Designing a minibinder against the spore protease YyaC

The target is the spore protease YyaC from Clostridia, possibly just one domain of it.

Target sequence: MDNSSKTFYYQRDSHIILAEYLTRNIKGNCLVFCIGTDRYIGDCLGPLTGTFLSKMDLNIPVFGTLDNPIHAMNLVKHMYEIRKIYPKHKIIAVDACLGNNDSIGSIQIKKGPIHPGKGVGKRLPPVGDISIVGVVDSSEAGEFLHMHNIRLSLVMKMAEVITRGIYIAFK

Starting minibinder: MSEEEKRRFLEEVLERLESILKNKFDPEEVEDVITKLLTFIINHYDDEELFEIAAAVNFSDDEKKQKKLIKKLIKRIKKILQ

The predicted pose of the binder on its target:
């Protein structure tokens, strides 16, 4: 398999594609780091995923939920604290982004970090050894997620796929 | 990172921070060096005081406040390197 993979939330095997990528590329301890808030629907992919995972019987740490969101203002401190506790764990970062119109609803998984901070115009440390990024709308409508009208049903379905993929990989 | 590599990284950061204060203040250089320092602290060098000062620079938009914090950062790094 390549360094990256792409699937769409509406494909029957989307969660399996994610699960197989994860099991192939993570061989030891890991944790899930979900970025975003529920202040804007397009930005809640991460915390929805984290909330769903927190309700599952998984033996891996999960950070970033609707109740305890990780966002640009607290991300650096959370990363510092998490690395003190889990210095060797692989980090699976989950976030939403904008992309090409034909990529809306895609879930992209790759080796390498997410580069957060675009939404607040700040440069932040990169996050993650594996990144899962959902394209929630087209970048043509605006540069920032808060400028977009995005249906919660789309984000929920994408979060469900990501959650199932992670669950199957590490159950 | 070896202890020698950590020391050399901090020496490089120190030189860049001192240059920022001596020359025309360049916000892009501040962002680059501070982001790299934060990445280093998070992954390789647990020092709470260093972290708190670097994080404060990162979240400030005020040049005067950033300069004051960078002076504190230089002082802390010099103490570590003694």
């Amino acid at each position: 398999m390549d360094n990256s993979s792409k699937t769409f939330y509406y494909q029957r095997d989307s969660h399996i594609i994610l699960a197989e990528y994860l099991t192939r590329n993570i061989k030891g301890n890991c944790l899930v780091f979900c970025i975003g808030t529920d202040r804007y629907i397009g930005d809640c992919l991460g915390p929805l995923t984290g909330t769903f995972l927190s309700k599952m019987d998984l033996n891996i740490p999960v950070f970033g939920t609707l109740d305890n969101p990780i966002h640009a203002m607290n991300l650096v401190k959370h990363m510092y604290e998490i690395r003190k506790i889990y210095p060797k764990h692989k980090i699976i970062a989950v976030d939403a982004c904008l992309g090409n119109n034909d990529s809306i609803g895609s879930i992209q998984i790759k080796k390498g970090p997410i580069h957060p901070g675009k939404g607040v115009g700040k440069r932040l440390p990169p996050v993650g050894d594996i990144s899962i990024v959902g394209v929630v709308d087209s970048s043509e409508a605006g540069e920032f997620l808060h400028m977009h009208n995005i249906r919660l049903s789309l984000v929920m379905k994408m979060a469900e796929v990501i959650t199932r993929g992670i669950y199957i990989a590490f159950k | 990172m070896s202890e020698e590599e950590k020391r050399r990284f901090l020496e490089e950061v120190l030189e860049r921070l001192e240059s920022i204060l001596k020359n025309k203040f360049d916000p892009e250089e501040v962002e680059d060096v501070i982001t790299k320092l934060l990445t280093f602290i998070i992954n390789h060098y647990d020092d709470e005081e260093l972290f708190e000062i670097a994080a404060a620079v990162n979240f400030s938009d005020d040049e005067k406040k950033q300069k004051k914090l960078i002076k504190k950062l230089i002082k802390r790094i010099k103490k570590i390197l003694q």

Every structure and binding change described here is computed by a model judging predicted interfaces, and none is measured.

Suppose we put I42M and E48Q into the starting design, our first parent. Would that be an upgrade for binding?

Prediction: no, a large downgrade. The parent's Ile42, on helix 2, nestles against the target's Met79, Tyr80, Arg83 and Pro125, while Glu48, on helix 3, hydrogen-bonds through its backbone to Tyr80. The model cannot place the mutant reliably. Flexible methionine may fit less snugly than branched isoleucine, but the lost charge at 48 could also matter. The parent stays.

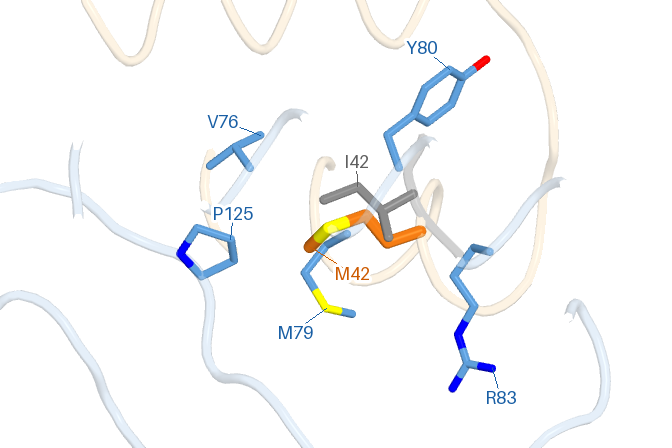
I42M beside the target's Met79, Tyr80, Arg83 and Pro125, with the old side chain gray, the new one orange and target residues blue. In every panel, a dashed line is a polar contact in that particular model; the text goes by what most predictions agree on, which may be fewer bonds.

How would binding shift if the binder took on L38F and F51H?

Prediction: it would weaken sharply. Leu38, on helix 2, touches the target's Val76, and Phe51, on helix 3, covers Val76, Lys77 and Tyr80. No dependable binding arrangement emerges for the mutant. A bulkier residue at 38 and a more polar ring at 51 could each disturb this hydrophobic patch, so we keep neither.

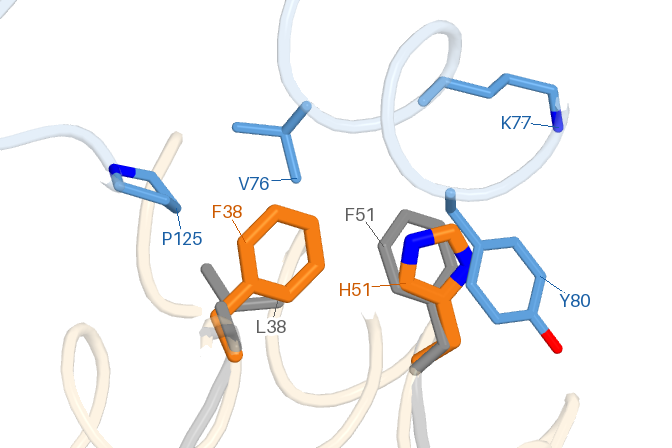
F51H and L38F laid onto the parent's pose, near the target's Val76, Lys77 and Tyr80.

Could you say whether N43Y with A55L is a favourable change for binding?

Prediction: yes, favourable. Asn43, on helix 2, only grazes the target's Arg83, whereas tyrosine lies against Met79 and Arg83 and hydrogen-bonds to the backbone of Pro126. On helix 3, Ala55 has no consistent partner, but leucine reaches the target's Val76. Both larger side chains seem to fill unused space, though we cannot divide the credit. This mutant becomes the parent.

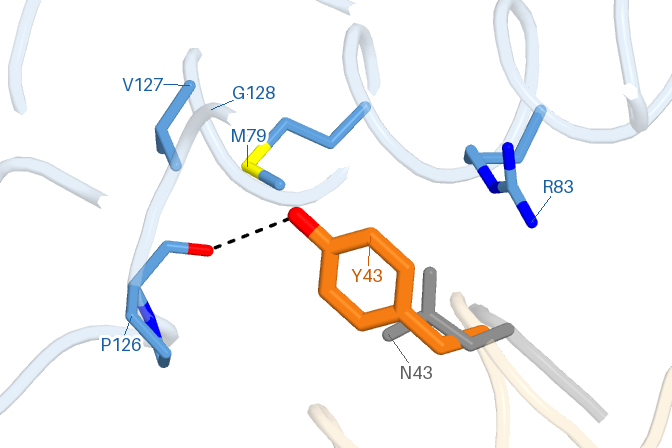
N43Y with the target's Met79, Arg83 and Pro126.

In a word or two, what is the binding consequence of Y43F with F59W?

Prediction: steep decline. Phe43 still rests on the target's Met79 and Arg83, but without a hydroxyl it loses the bond to Pro126, and the binder's Thr39 also slips off that proline. At 59, on helix 3, tryptophan touches the target's Met73 just as phenylalanine does. The missing hydrogen bond is a plausible cause, although the larger ring may contribute. Both substitutions are dropped.

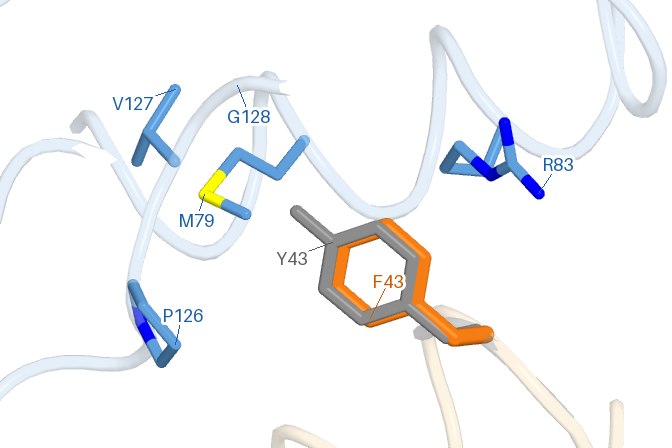
Y43F with the target's Met79, Arg83 and Pro126.

Is the mutant combining D32N and Y43F an upgrade or a downgrade?

Prediction: a severe downgrade. The parent's Asp32, on helix 2, forms a salt bridge with the target's Arg123, which neutral asparagine cannot do. Tyr43 again gives up its hydroxyl. The mutant's position is too uncertain to read contacts from, but removing polar anchors to the same target loop could explain the result. We stay with the parent.

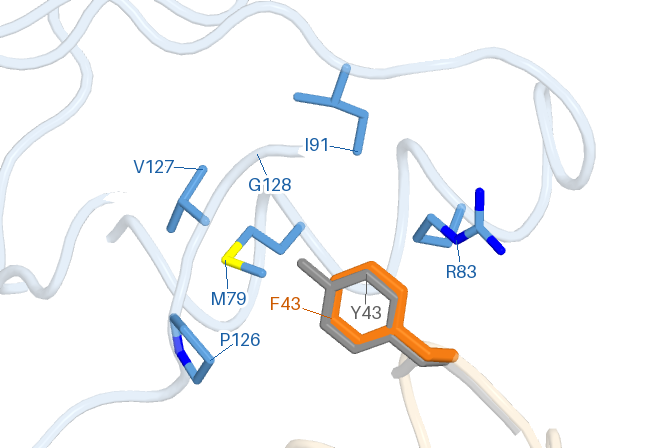
Y43F near the target's Met79, Arg83, Pro126 and Val127.

Suppose we swap in L38V and I42M. Would that be an upgrade?

Prediction: no, a large downgrade, with no trustworthy model of the complex. These residues sit a turn apart on helix 2. Shorter valine may not reach the target's Val76 as leucine does, and methionine reshapes the side chain lying between the target's helix and Pro125. Neither is retained.

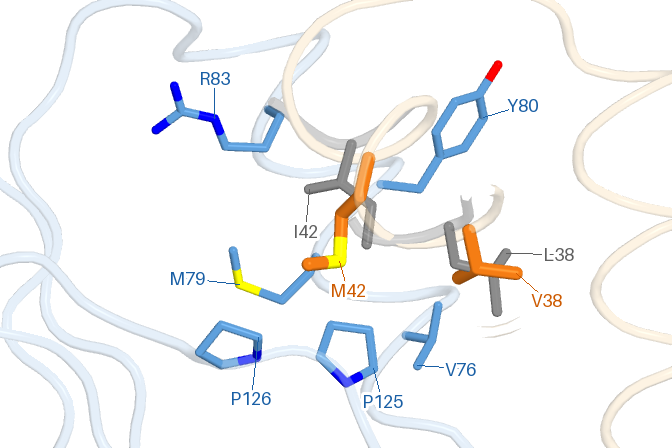
I42M and L38V with the target's Val76, Met79, Tyr80 and Pro125.

What would happen to binding with L38F and E48M?

Prediction: it would weaken greatly. Phe38 still touches the target's Val76, and Met48, like the glutamate in this parent, hardly meets Tyr80. Elsewhere, the binder's Leu55 leaves Val76 and Thr35 leaves Pro125, though Asp46 gains a salt bridge to the target's Lys84. Perhaps the ring at 38 crowds its neighbours off the target. The parent stands.

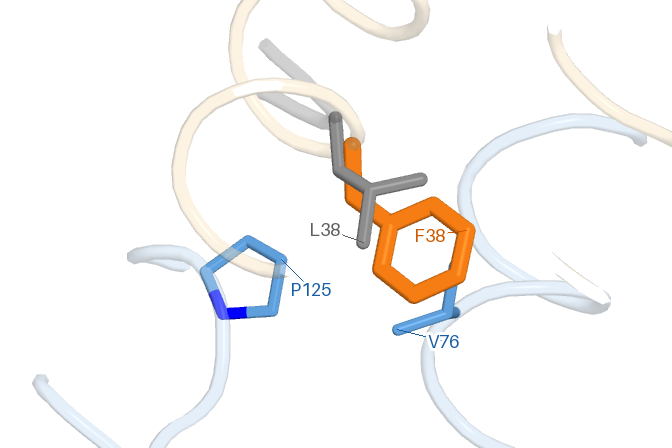
L38F with the target's Val76 and Pro125.

Is F51S together with N58D a favourable change?

Prediction: no, strongly unfavourable. Serine is too small and polar to replace Phe51's cover over the target's Val76, Lys77 and Tyr80. Asn58, further along helix 3, bonds to the target's Lys122 through its backbone, which aspartate could in principle also do. That makes position 51 the likelier culprit, but the mutant has no reliable placement to confirm it. We discard both.

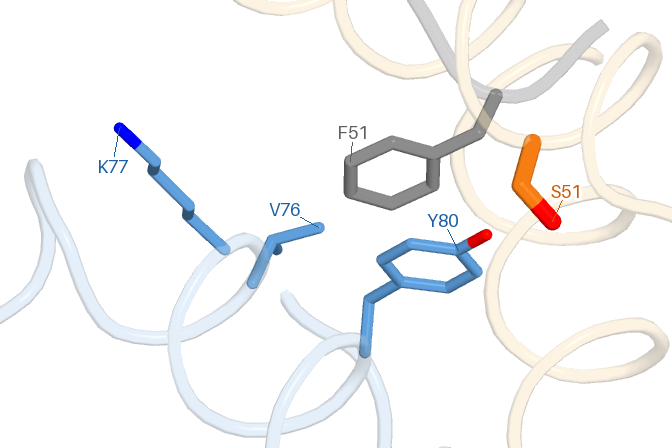
F51S with the target's Val76, Lys77 and Tyr80.

Briefly, what is the binding consequence of D32A with I42M?

Prediction: marked decline. Ala32 loses the salt bridge and merely brushes the target's Arg123. Met42 holds on to Met79 and Pro125 but lets go of Tyr80 and Arg83. The binder's Thr35 also comes away from Leu124 and Pro125, and Asp46 stops packing against Tyr80, suggesting a loosening along helix 2 and the loop after it. The parent is unchanged.

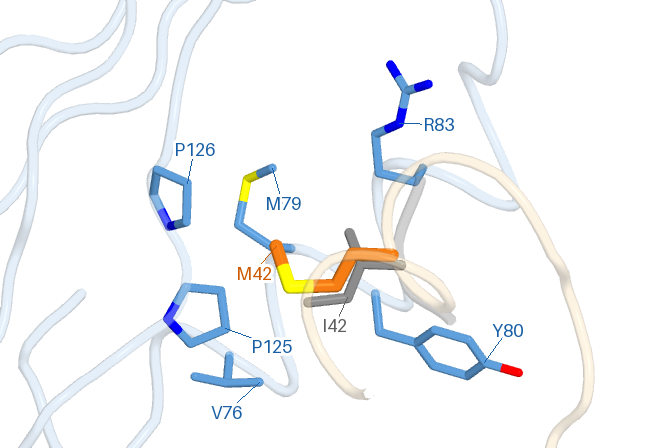
I42M among the target's Met79, Tyr80, Arg83 and Pro125.

Is the mutant with Y43S and N58F an upgrade or a downgrade?

Prediction: a large downgrade. Ser43 keeps none of tyrosine's steady contacts. Phe58 preserves the backbone bond to the target's Lys122 and adds packing on Lys122 and Leu124, yet the binder's Glu31, Ile42 and Asp46 lose packing on Arg123, Pro125 and Tyr80, respectively. The new contacts apparently cannot make up for these losses, and neither substitution is kept.

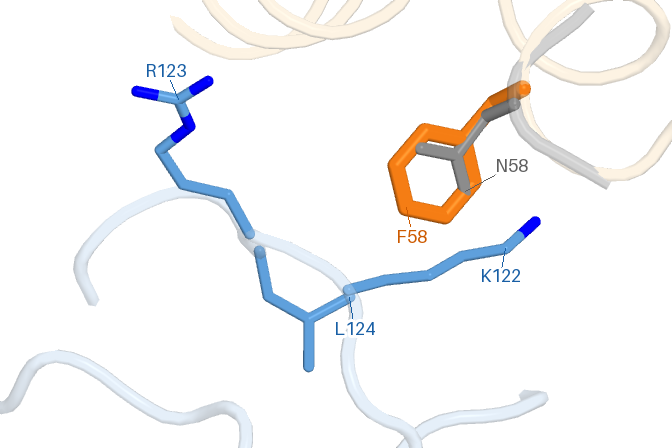
N58F with the target's Lys122, Arg123 and Leu124.

Suppose we try L38V with T39F. Would binding be upgraded?

Prediction: no, heavily downgraded. The parent's Leu38 meets the target's Val76, and its helix 2 neighbour Thr39 meets Pro126. The model finds no convincing fit for the mutant. Valine may leave a gap, or phenylalanine may be too bulky beside the target's loop. We return to the parent.

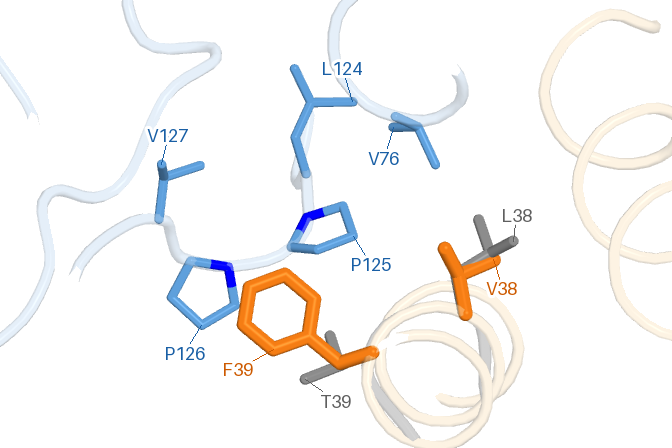
T39F and L38V laid onto the parent's pose, near the target's Val76, Pro125 and Pro126.

How would binding shift with F51Y and F59M?

Prediction: it would hardly shift. Tyr51 stays on the target's Tyr80 while losing Val76 and Lys77, and Met59 takes over the contact with Met73. The binder's Asp46 gains a salt bridge to Lys84. That gain may offset the losses, or Tyr80 may be the partner that matters most to position 51. With no clear advantage, the parent stays.

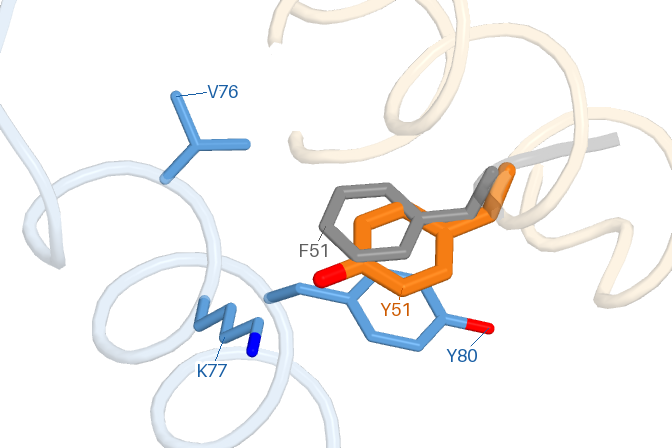
F51Y with the target's Val76, Lys77 and Tyr80.

Would you call T35V with F59Q a favourable change?

Prediction: yes, favourable. On helix 2, Val35 gives up threonine's hydrogen bond to the backbone of the target's Arg123 but keeps the packing on Arg123, Leu124 and Pro125. Gln59 trades packing on Met73 for a hydrogen bond to its backbone. Valine may suit the largely nonpolar stretch of loop, and glutamine an available backbone group, though either could account for the gain. This mutant is the new parent.

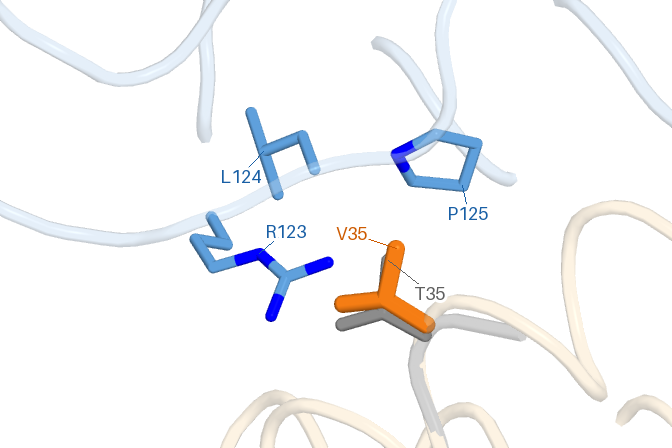
T35V with the target's Arg123, Leu124 and Pro125.

What is the binding consequence of D46F with E48D?

Prediction: improvement. Asp46, in the loop between helices 2 and 3, hydrogen-bonds to the target's Tyr80 and touches Tyr80 and Lys84. Phenylalanine forfeits that bond but spreads across Tyr80, Arg83, Lys84 and Pro87. Asp48 keeps the backbone bond to Tyr80 and adds a side-chain hydrogen bond to it, plus a salt bridge to Lys84.

The binder's Ile42 and Tyr43 gain backbone bonds to Arg83, as Asp47 does to Tyr80, while Val35 loses Leu124. The pair may be complementary, with the ring covering nonpolar surface as Asp48 takes over the polar role. Both pass into the parent.

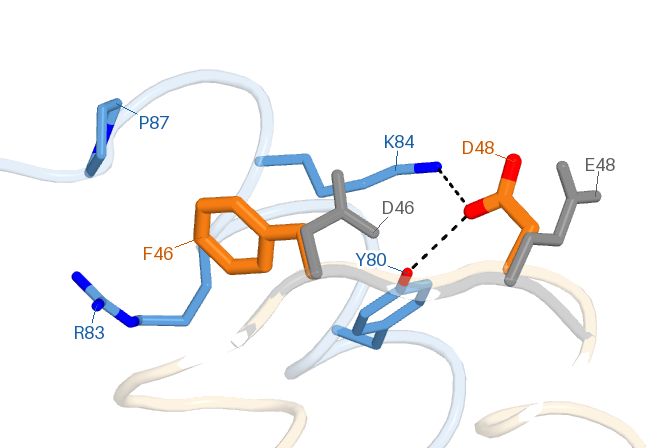
D46F and E48D with the target's Tyr80, Arg83, Lys84 and Pro87.

Is the mutant with D47S and F51L an upgrade or a downgrade?

Prediction: neither; a sideways move. Ser47, in the same loop, keeps the bond to the target's Tyr80, as expected for a backbone interaction. Leu51 retains Tyr80 but loses Val76 and Lys77, while the binder's Leu38 leaves Val76 and Phe46 leaves Pro87. The contacts do not explain why these losses cost so little. We keep the parent.

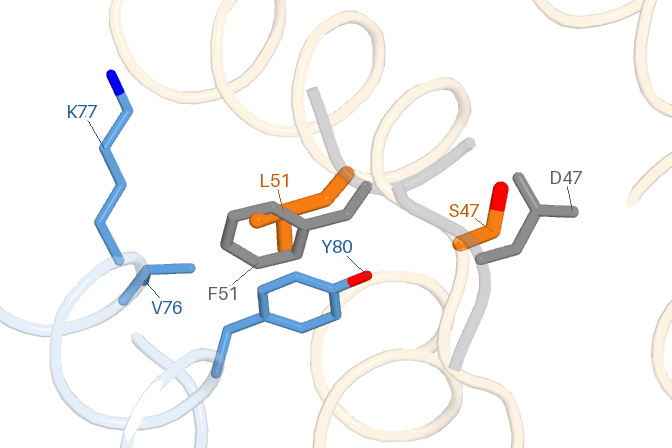
F51L and D47S with the target's Val76, Lys77 and Tyr80.

The best design therefore carries T35V, N43Y, D46F, E48D, A55L and F59Q. Its interface is modelled with confidence, and it is predicted to bind far better than the starting design.

Final sequence: MSEEEKRRFLEEVLERLESILKNKFDPEEVEDVIVKLLTFIIYHYFDDELFEIALAVNQSDDEKKQKKLIKKLIKRIKKILQ

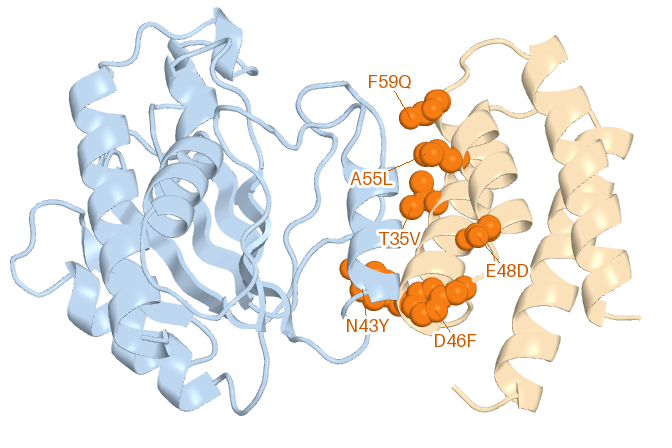
The whole final complex, with the target pale blue, the binder pale orange and side chains that differ from the start as orange spheres.

So what does this target want? The predictions favour hydrophobic cover along its helix from Val76 to Lys84, supplied by the binder's Leu38, Ile41, Ile42, Phe46, Phe51 and Leu55. Position 51 seems to need a sizeable, mostly nonpolar side chain against Tyr80, with tyrosine and leucine both tolerated. Tyrosine suits 43, where it packs on the helix and bonds to the backbone of Pro126.

Around that core, the predictions favour acids facing the target's basic residues: Asp32 with Arg123, Asp48 with Lys84, Glu52 with Lys77 and Asp61 with Lys122. They also favour the pairing of Val35 and Gln59, although the glutamine's hydrogen bond does not persist in the final model.

Since substitutions always come in pairs, the firmest warnings are the recurring ones. Predicted binding falls sharply in every mutant that resizes Leu38, puts methionine at 42, replaces Tyr43 or neutralises Asp32. With less evidence, the predictions also discourage histidine or serine at 51 and a bulky ring at 39.